# Mutating a minibinder against a Lactiplantibacillus plantarum glycosyltransferase

A helical histidine, flanked by phenylalanines and methionines, marked the site examined on this glycosyltransferase from Lactiplantibacillus plantarum. The binder was a 72-residue minibinder. All structures and effects on binding were computed, and none was measured.

Target sequence: MIFVTVGTHEQQFNRLLSAIDNISGKKVLNDKFIIQAGYSTYIPKNCESRQFFSFQEMNKLMDQARIIVTHGGPSSFMMALERKKIPIVVPRQLKYKEHVNNHQLDFVDAVAKEKKNIIPVNEIENLESTLVNYSHIVDNMQSAVTLNNDQFTKHLEGLMWNVLKK

Starting binder: MLRELFAGMSREERRRLRKRILELQLELFDLMMDTDDDDDDDDDDDARRRRELREKAYEMLDQLEELALFLQ

Co-folded model of the target and the binder:
Amino acid sequence: MIFVTVGTHEQQFNRLLSAIDNISGKKVLNDKFIIQAGYSTYIPKNCESRQFFSFQEMNKLMDQARIIVTHGGPSSFMMALERKKIPIVVPRQLKYKEHVNNHQLDFVDAVAKEKKNIIPVNEIENLESTLVNYSHIVDNMQSAVTLNNDQFTKHLEGLMWNVLKK
Amino acid sequence: MLRELFAGMSREERRRLRKRILELQLELFDLMMDTDDDDDDDDDDDARRRRELREKAYEMLDQLEELALFLQ
């Protein structure tokens, strides 16, 4: 199962919901998708969705999920990290009118750079490949934790280049 | 109301406050990652205190995120 949450903020995240719904409809993954939609107005056609889950329901869903996809709120992706699961994190961005500033983007970029314990997806067109390759990406992240930081950065840049290119 | 308080701030003051909020969230995040919840799930007073501190840290992260919503 793949669990997706846009958090409980009053800002929409239709960009994420529509992308997830599209990917589910393509059936490129065998997982069932479950979405906490919050205040977003997009209505998924290919996913189970609810506006809000209780804290107990949220914990159960995160325990069951193979992949957790969150917005850029620290509480949401910290819950995944506490379960030893590396979340895919899609921050809200000002340019898409998802937030009044780029606070989520700035925070997620800082965590990904310094801790290397989340998978940031800033451009939604990368979400499908990230989901499909999740196990490979996570395996390389866990292996790289045993390397020193300078060599880790070079290996990660090389890996990302091979995945993105050609 | 917080929106009215922040509206009285200059653009530069709002930028400095947003940066400070970001720094605090990063410090809390690091603290929560370092104060691990050891897999020793014992019921002693130290384990209870750690869980209570983590709950407060989650509340602070949420409050800081909500404050950032008012800073244009």
């Amino acid at each position: 199962m793949i669990f997706v949450t846009v958090g409980t903020h009053e800002q929409q995240f239709n960009r994420l919901l529509s992308a997830i719904d599209n990917i589910s409809g393509k059936k490129v993954l065998n997982d069932k998708f479950i979405i906490q939609a919050g205040y977003s107005t997009y209505i998924p056609k290919n996913c189970e969705s609810r506006q809000f889950f209780s804290f107990q329901e949220m914990n159960k869903l995160m325990d069951q999920a193979r992949i957790i996809v969150t917005h850029g709120g620290p509480s949401s992706f910290m819950m995944a990290l506490e379960r030893k699961k590396i979340p895919i994190v899609v921050p809200r961005q000002l340019k898409y009118k998802e937030h009044v500033n780029n606070h989520q983007l700035d925070f997620v970029d800082a965590v990904a750079k310094e801790k290397k314990n989340i998978i940031p997806v800033n451009e939604i067109e990368n979400l499908e490949s990230t989901l499909v390759n999740y196990s490979h990406i996570v395996d390389n992240m866990q292996s790289a934790v045993t390397l020193n930081n300078d060599q880790f950065t070079k290996h990660l840049e090389g890996l990302m280049w091979n995945v993105l290119k050609k | 109301m917080l929106r009215e308080l922040f509206a009285g701030m200059s653009r530069e003051e709002r930028r400095r406050l947003r940066k400070r909020i970001l720094e605090l969230q990063l410090e809390l995040f690091d603290l929560m990652m370092d104060t691990d919840d050891d897999d020793d799930d014992d019921d002693d007073d130290d384990a209870r205190r750690r869980r209570e501190l983590r709950e407060k840290a989650y509340e602070m992260l949420d409050q800081l995120e909500e404050l950032a919503l008012f800073l244009q």

The binder's second helix lay across the target's His103, Phe107 and Met78, while its third helix ran past Glu82 and Pro74 toward the loop bearing Asn101. Each mutant was built on and compared with the template, the best design up to that point. Mutations always refer to the binder.

## 1. L69M

Following L69M, the target was predicted to be bound about as well as by the template. Methionine, a flexible hydrophobe of similar size, kept leucine's packing on the target's His9 and His99. The pose shifted and binder Glu65 gained a hydrogen bond to His9, but the starting design remained the template.

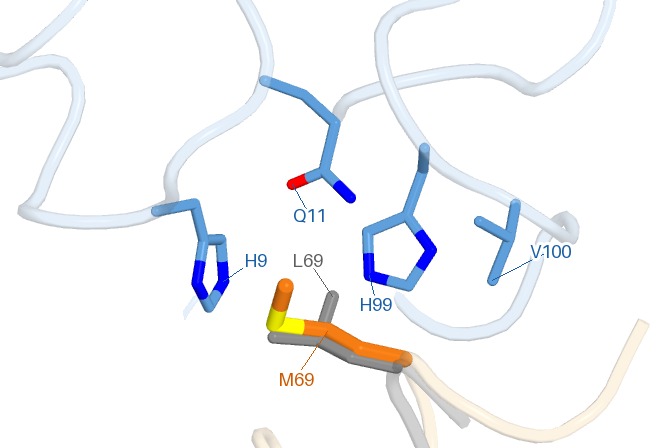
L69M near target His9, Gln11, His99 and Val100, with the old side chain gray, the new one orange and target residues blue. Only one of the repeated predictions is pictured each time, with dashes for its possible hydrogen bonds; only those that persist from model to model count as bonds in the text.

## 2. L22A+D30E

After L22A+D30E, the modelled binder held the target more loosely. Leu22 had packed on the target's His103, Asp106 and Phe107, whereas alanine only grazed the two rings. Lengthening Asp30 to glutamate lost the salt bridge to target Lys115 and placed a negative charge near Glu114. Either change could have contributed, and the pair was discarded.

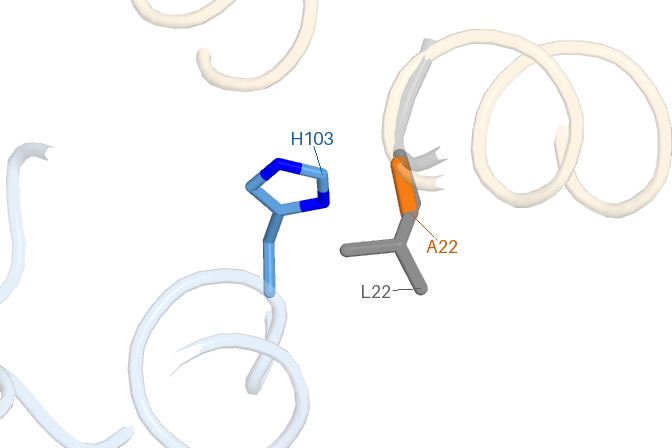
L22A beside target His103.

## 3. Q25F+L71K

Q25F+L71K left the predicted hold far looser, with no reliable placement of the binder. Gln25 had hydrogen-bonded to target His103 and packed on Phe107, and the backbone of Leu71 had bonded to Asn101. Phenylalanine cannot make the side-chain bond, a possible cause, though lysine's share was unknown. Neither was kept.

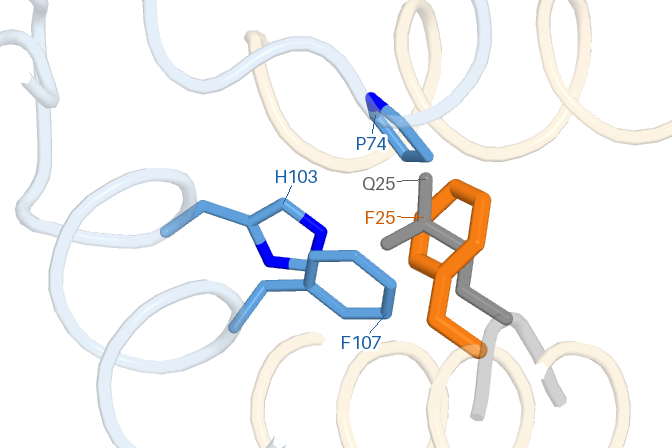
Q25F, laid onto the template's pose, with target Pro74, His103 and Phe107.

## 4. L22M+Y58Q

With L22M+Y58Q, binding dropped in the model. Met22 retained leucine's contacts, although binder Ile21 and Gln25 no longer packed on target His103. Gln58 preserved tyrosine's hydrogen bond to target Glu82 but lost the ring's packing on Ser75, Met78 and Met79. Packing thus thinned in two places, and the mutant was dropped without either being isolated.

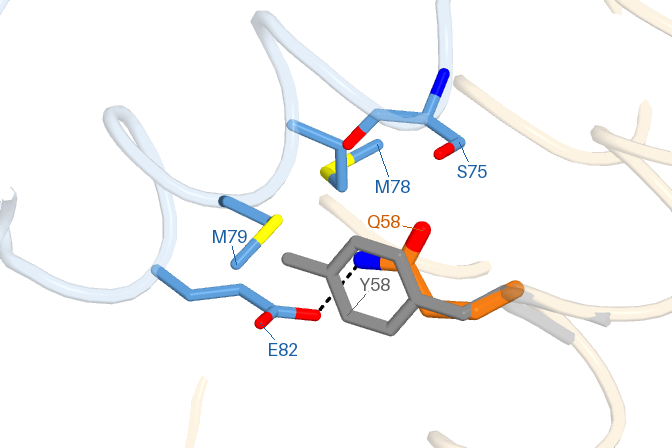
Y58Q with target Ser75, Met78, Met79 and Glu82.

## 5. Y58F

Were the binder to take on Y58F, no real change in binding would be expected. Phenylalanine still packed on target Ser75 and Met78 but lost contact with Met79 and Glu82. The hydroxyl's hydrogen bond to Glu82 therefore appeared dispensable. The template stood.

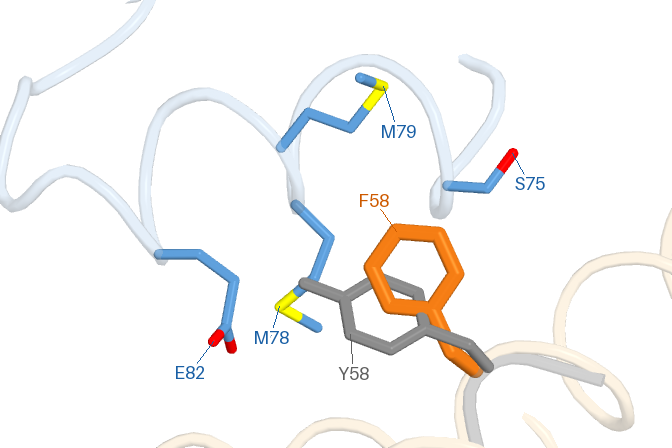
Y58F with target Ser75, Met78, Met79 and Glu82.

## 6. M33N+E66P

Following M33N+E66P, the target was predicted to be bound less well. Asn33 traded methionine's packing on target Met78 and Leu81 for a hydrogen bond to Asn117. Glu66 had no stable contact, and its replacement only brushed target His9. Lost hydrophobic contact or a proline straining the third helix might explain the decline, which a new salt bridge from binder Arg18 to Asp106 did not offset. The pair was rejected.

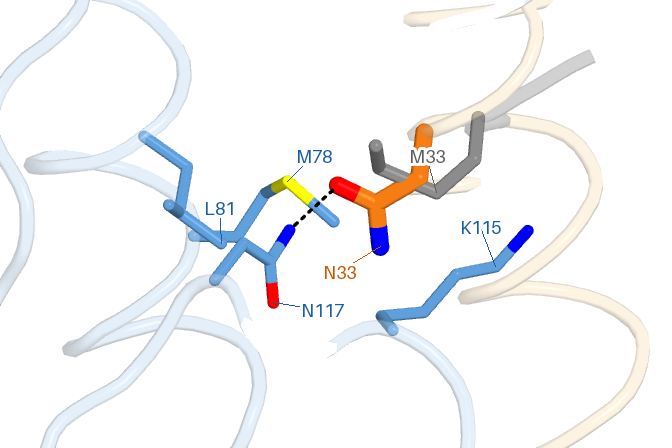
M33N with target Met78, Leu81, Lys115 and Asn117.

## 7. L22Y+L61Y

After L22Y+L61Y, the computed hold was much looser, and the complex could not be modelled with confidence. Leu22 had rested on the target's His103 and Phe107, and Leu61 on Pro74. One or both bulky tyrosines may have crowded these contacts. The template was retained.

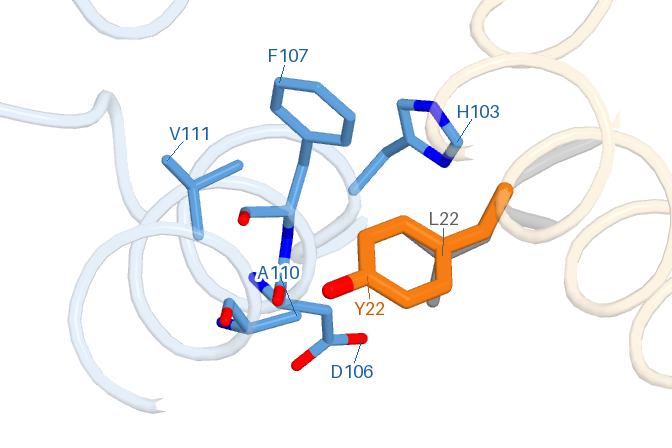
L22Y, laid onto the template's pose, with target His103, Asp106, Phe107, Ala110 and Val111.

## 8. A68V+L69S

A68V+L69S left the predicted hold tighter. At the end of the third helix, Val68 kept alanine's backbone hydrogen bond to target Asn101 and its packing on His103, now with a larger nonpolar side chain. Ser69 gave up leucine's packing on His9 and His99, only skimming His99 and Val100. Binder Glu65 gained a hydrogen bond to His9, but that had also appeared with L69M without benefit. Fuller packing on His103 was a plausible, unisolated cause. This mutant became the template.

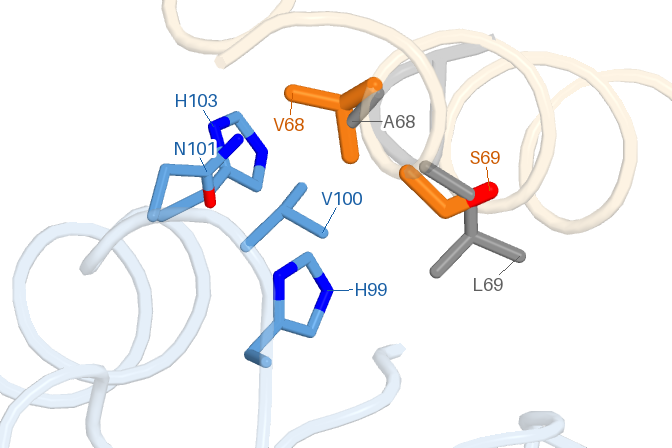
A68V+L69S with target His99, Val100, Asn101 and His103.

## 9. M33T+E65M

With M33T+E65M, modelled binding fell. The shorter Thr33 touched target Met78 but no longer reached Leu81. Met65 packed on the target's Pro74, His103 and Gln104 at the cost of glutamate's hydrogen bonds to His9 and Gln104. Both mutants that shortened Met33 had now lost ground, suggesting that its reach mattered, though each carried another mutation. The pair was not kept.

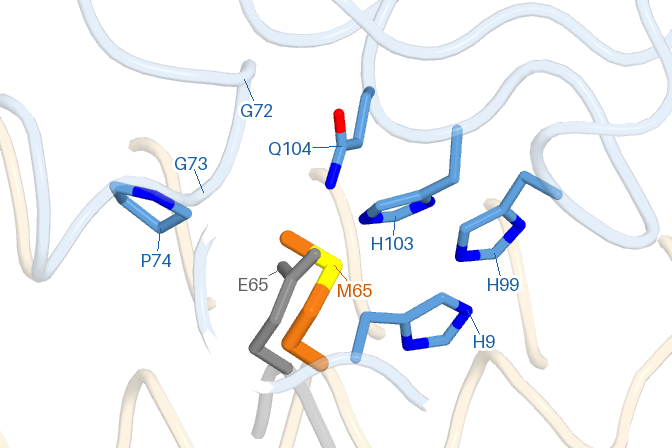
E65M with target His9, Pro74, His103, Gln104 and their neighbors.

## 10. L53I+R54A

Were the binder to take on L53I+R54A, a large loss of binding would be expected, and no dependable pose emerged. In the template, Leu53 packed on target Thr153 and Leu156, while Arg54 formed a salt bridge with Glu82 and packed on Phe152. Alanine removed both charge and reach, and branched isoleucine suits a helix less well than leucine. Their effects could not be separated, and both were discarded.

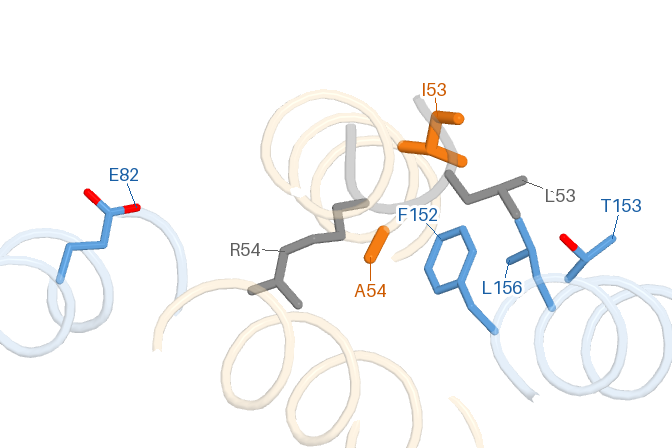
L53I+R54A with target Glu82, Phe152, Thr153 and Leu156.

## 11. F29S+L53R

Following F29S+L53R, the target was predicted to be bound more weakly. Phe29 had filled a hydrophobic patch formed by the target's Phe77, Met78, Leu81, Phe107 and Val111, which the small, polar serine scarcely reached. Arg53 kept none of leucine's packing on Thr153 and Leu156. Vacating the patch was a likely contributor, though it was not tested alone. The template was unchanged.

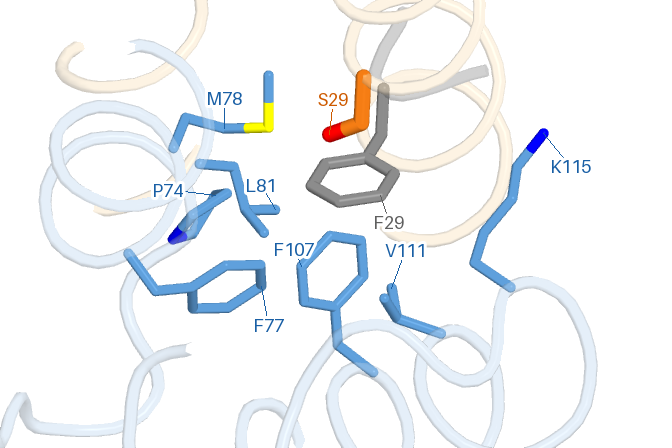
F29S with target Phe77, Met78, Leu81, Phe107, Val111 and their neighbors.

## 12. Q25H+Y58A

After Q25H+Y58A, the modelled binder held on about as tightly as the template. His25 preserved glutamine's hydrogen bond to target His103 and added packing on Pro74. Ala58 lost all of tyrosine's stable contacts. Either histidine compensated or the tyrosine mattered less than its contacts suggested, so the earlier decline with L22M+Y58Q could not simply be assigned to the missing ring. Neither mutation was adopted.

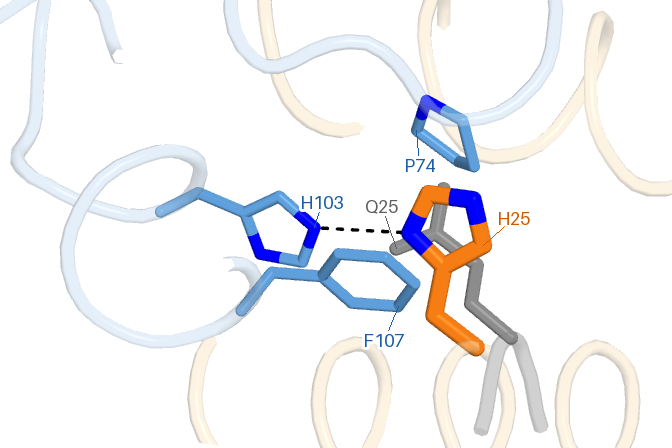
Q25H with target Pro74, His103 and Phe107.

## 13. R20I+R54M

R20I+R54M left the predicted hold much looser, without a trustworthy pose. Ile20 removed a positive charge that had sat near target Lys166, which would ordinarily help. Met54 removed the salt bridge to target Glu82, possibly leaving that acid unpaired, but the contacts could not show which mutation was responsible. The pair was dropped.

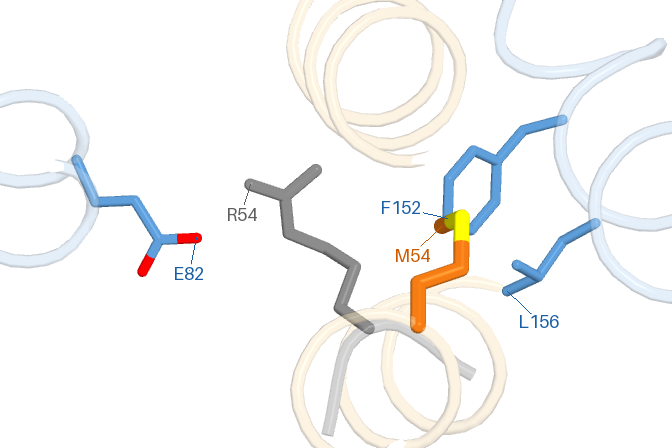
R54M, laid onto the template's pose, with target Glu82, Phe152 and Leu156.

## 14. D36I

With D36I, binding rose in the model. Asp36, on the second helix, had packed on target Leu147 and made a backbone hydrogen bond to Asn149. Isoleucine packed on Leu81 and Glu82 instead. Binder Asp37 gained a salt bridge to target Lys84, while binder Asp34 lost its links to Lys115 and Asn148. A nonpolar side chain probably suited this edge of the hydrophobic patch better than a carboxylate, particularly near acidic Glu82. D36I was carried into the template.

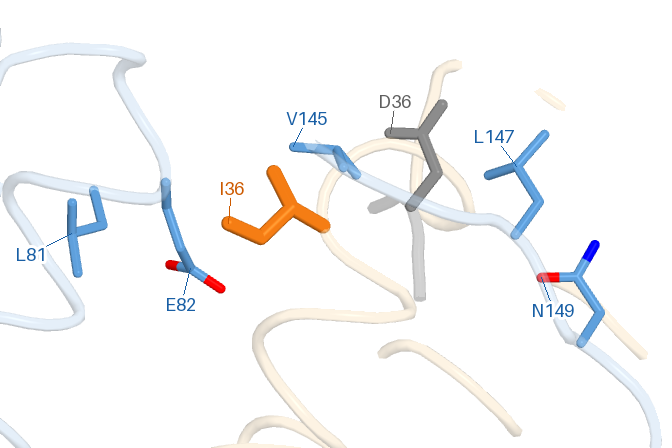
D36I with target Leu81, Glu82, Val145, Leu147 and Asn149.

## 15. Q72P

Were the binder to take on Q72P, essentially no change in binding would be expected. The terminal glutamine had packed on target Val100, and proline made only glancing contact. This peripheral interaction evidently contributed little, and the mutation was not kept.

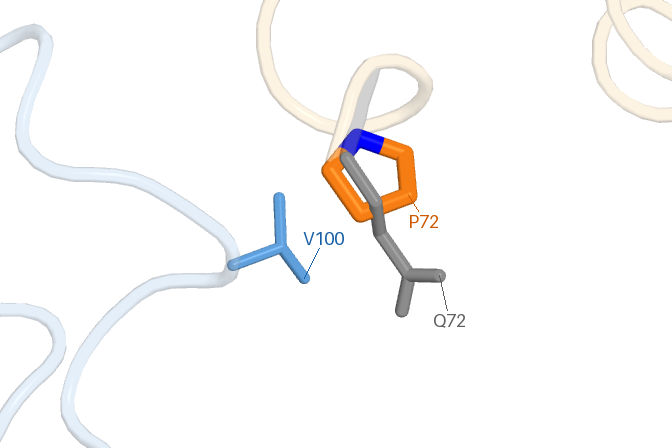
Q72P beside target Val100.

## 16. R15K

Following R15K, the target was predicted to be bound as well as before. Neither side chain at this second-helix position made lasting contact with the target, and the charge was conserved. The template stood.

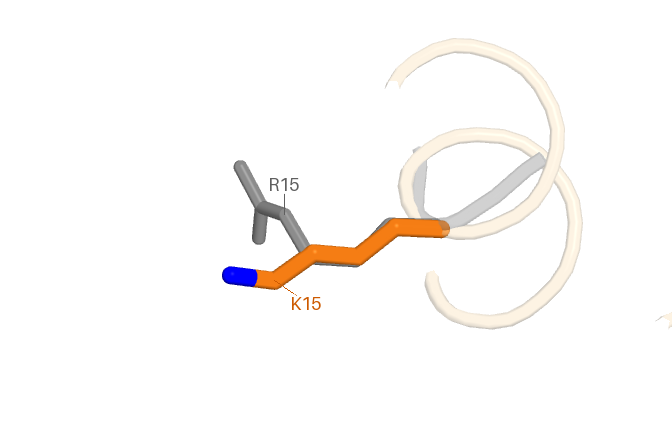
R15K, with no target residue close enough to be drawn.

## 17. Q25E+R54M

After Q25E+R54M, the modelled binder held the target more tightly. Glu25 kept glutamine's hydrogen bond to target His103, now through a charged acceptor, and still packed on Phe107. Met54 packed on Glu82, while binder Arg51 took over the salt bridge. Binder Glu65 exchanged its hydrogen bond to His9 for one to His103 and gained packing on Pro74.

R54M had fared badly alongside R20I on the previous template, so its effect apparently depended on context, perhaps on whether Glu82 found another partner. Neither mutation could be credited alone, and both entered the template.

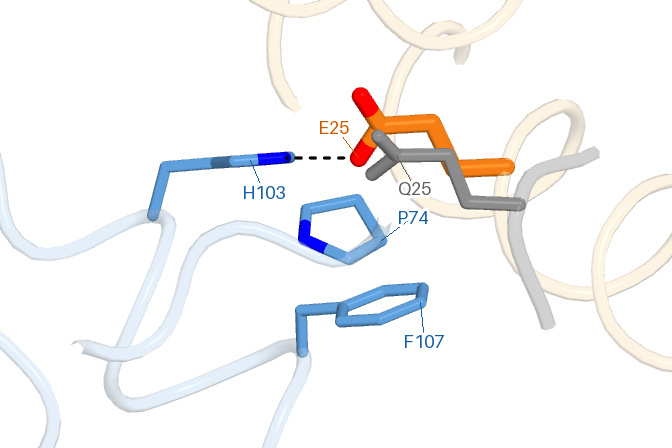
Q25E with target Pro74, His103 and Phe107.

## 18. L22G+L26M

L22G+L26M left the predicted hold about as it was. Gly22 retained only faint contact with target His103 and Phe107, and binder Phe29 lost its packing on Phe107. Met26 kept leucine's contacts with Phe107 and Ala110 and extended to Val111, which may have compensated. Leu22 was therefore not essential here, hinting that D30E had contributed to the decline with L22A+D30E. The template was retained.

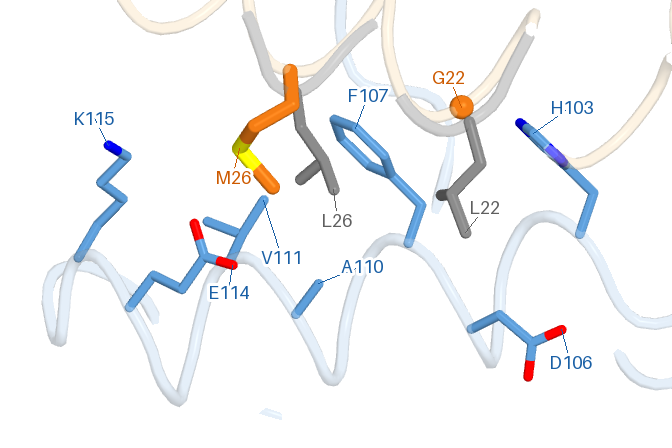
L22G+L26M with target His103, Phe107, Ala110, Val111 and their neighbors.

## Final design

The best design carried Q25E, D36I, R54M, A68V and L69S. It had a confidently modelled interface and was predicted to bind far better than the starting binder.

Final sequence: MLRELFAGMSREERRRLRKRILELELELFDLMMDTIDDDDDDDDDDARRRRELMEKAYEMLDQLEELVSFLQ

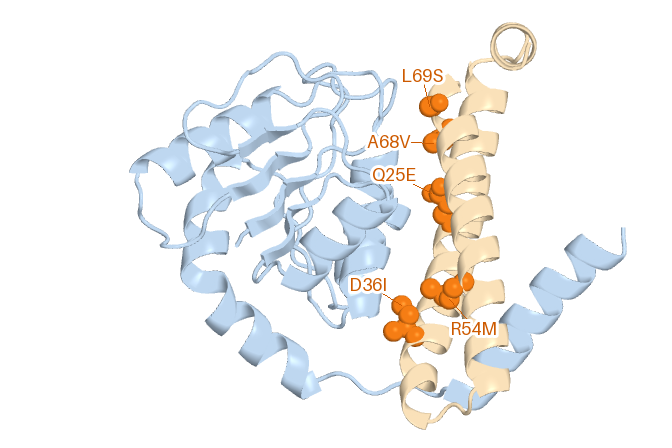
The final complex, with the target pale blue, the binder pale orange and side chains that differ from the start as orange spheres.

## What the target favored

The predictions favored hydrophobic coverage of the target's Phe77, Met78, Leu81, Phe107 and Val111. On the binder, this meant aromatic Phe29 at the center, long Met33 beside it and leucine or methionine at position 26. Isoleucine over aspartate at position 36 was the only improvement traced to a single mutation.

Around target His103, they favored a hydrogen-bonding side chain at binder position 25, with glutamate in the best design, along with Glu65 and the Val68 and Ser69 pair. The binder's backbone at positions 68 and 71 bonded to target Asn101. Charged partners were also favored, with Asp30 facing target Lys115 and an arginine, at position 54 or 51, facing Glu82. Positions 15 and 72 tolerated the changes tried, as did 22 and 58 in some combinations.

The predictions disfavored mutants with small polar residues at positions 29 or 33, phenylalanine at 25, tyrosines at 22 and 61, proline at 66, or replacements for Leu53. Each of these came paired with another mutation, so they mark likely risks whose individual costs remained unresolved.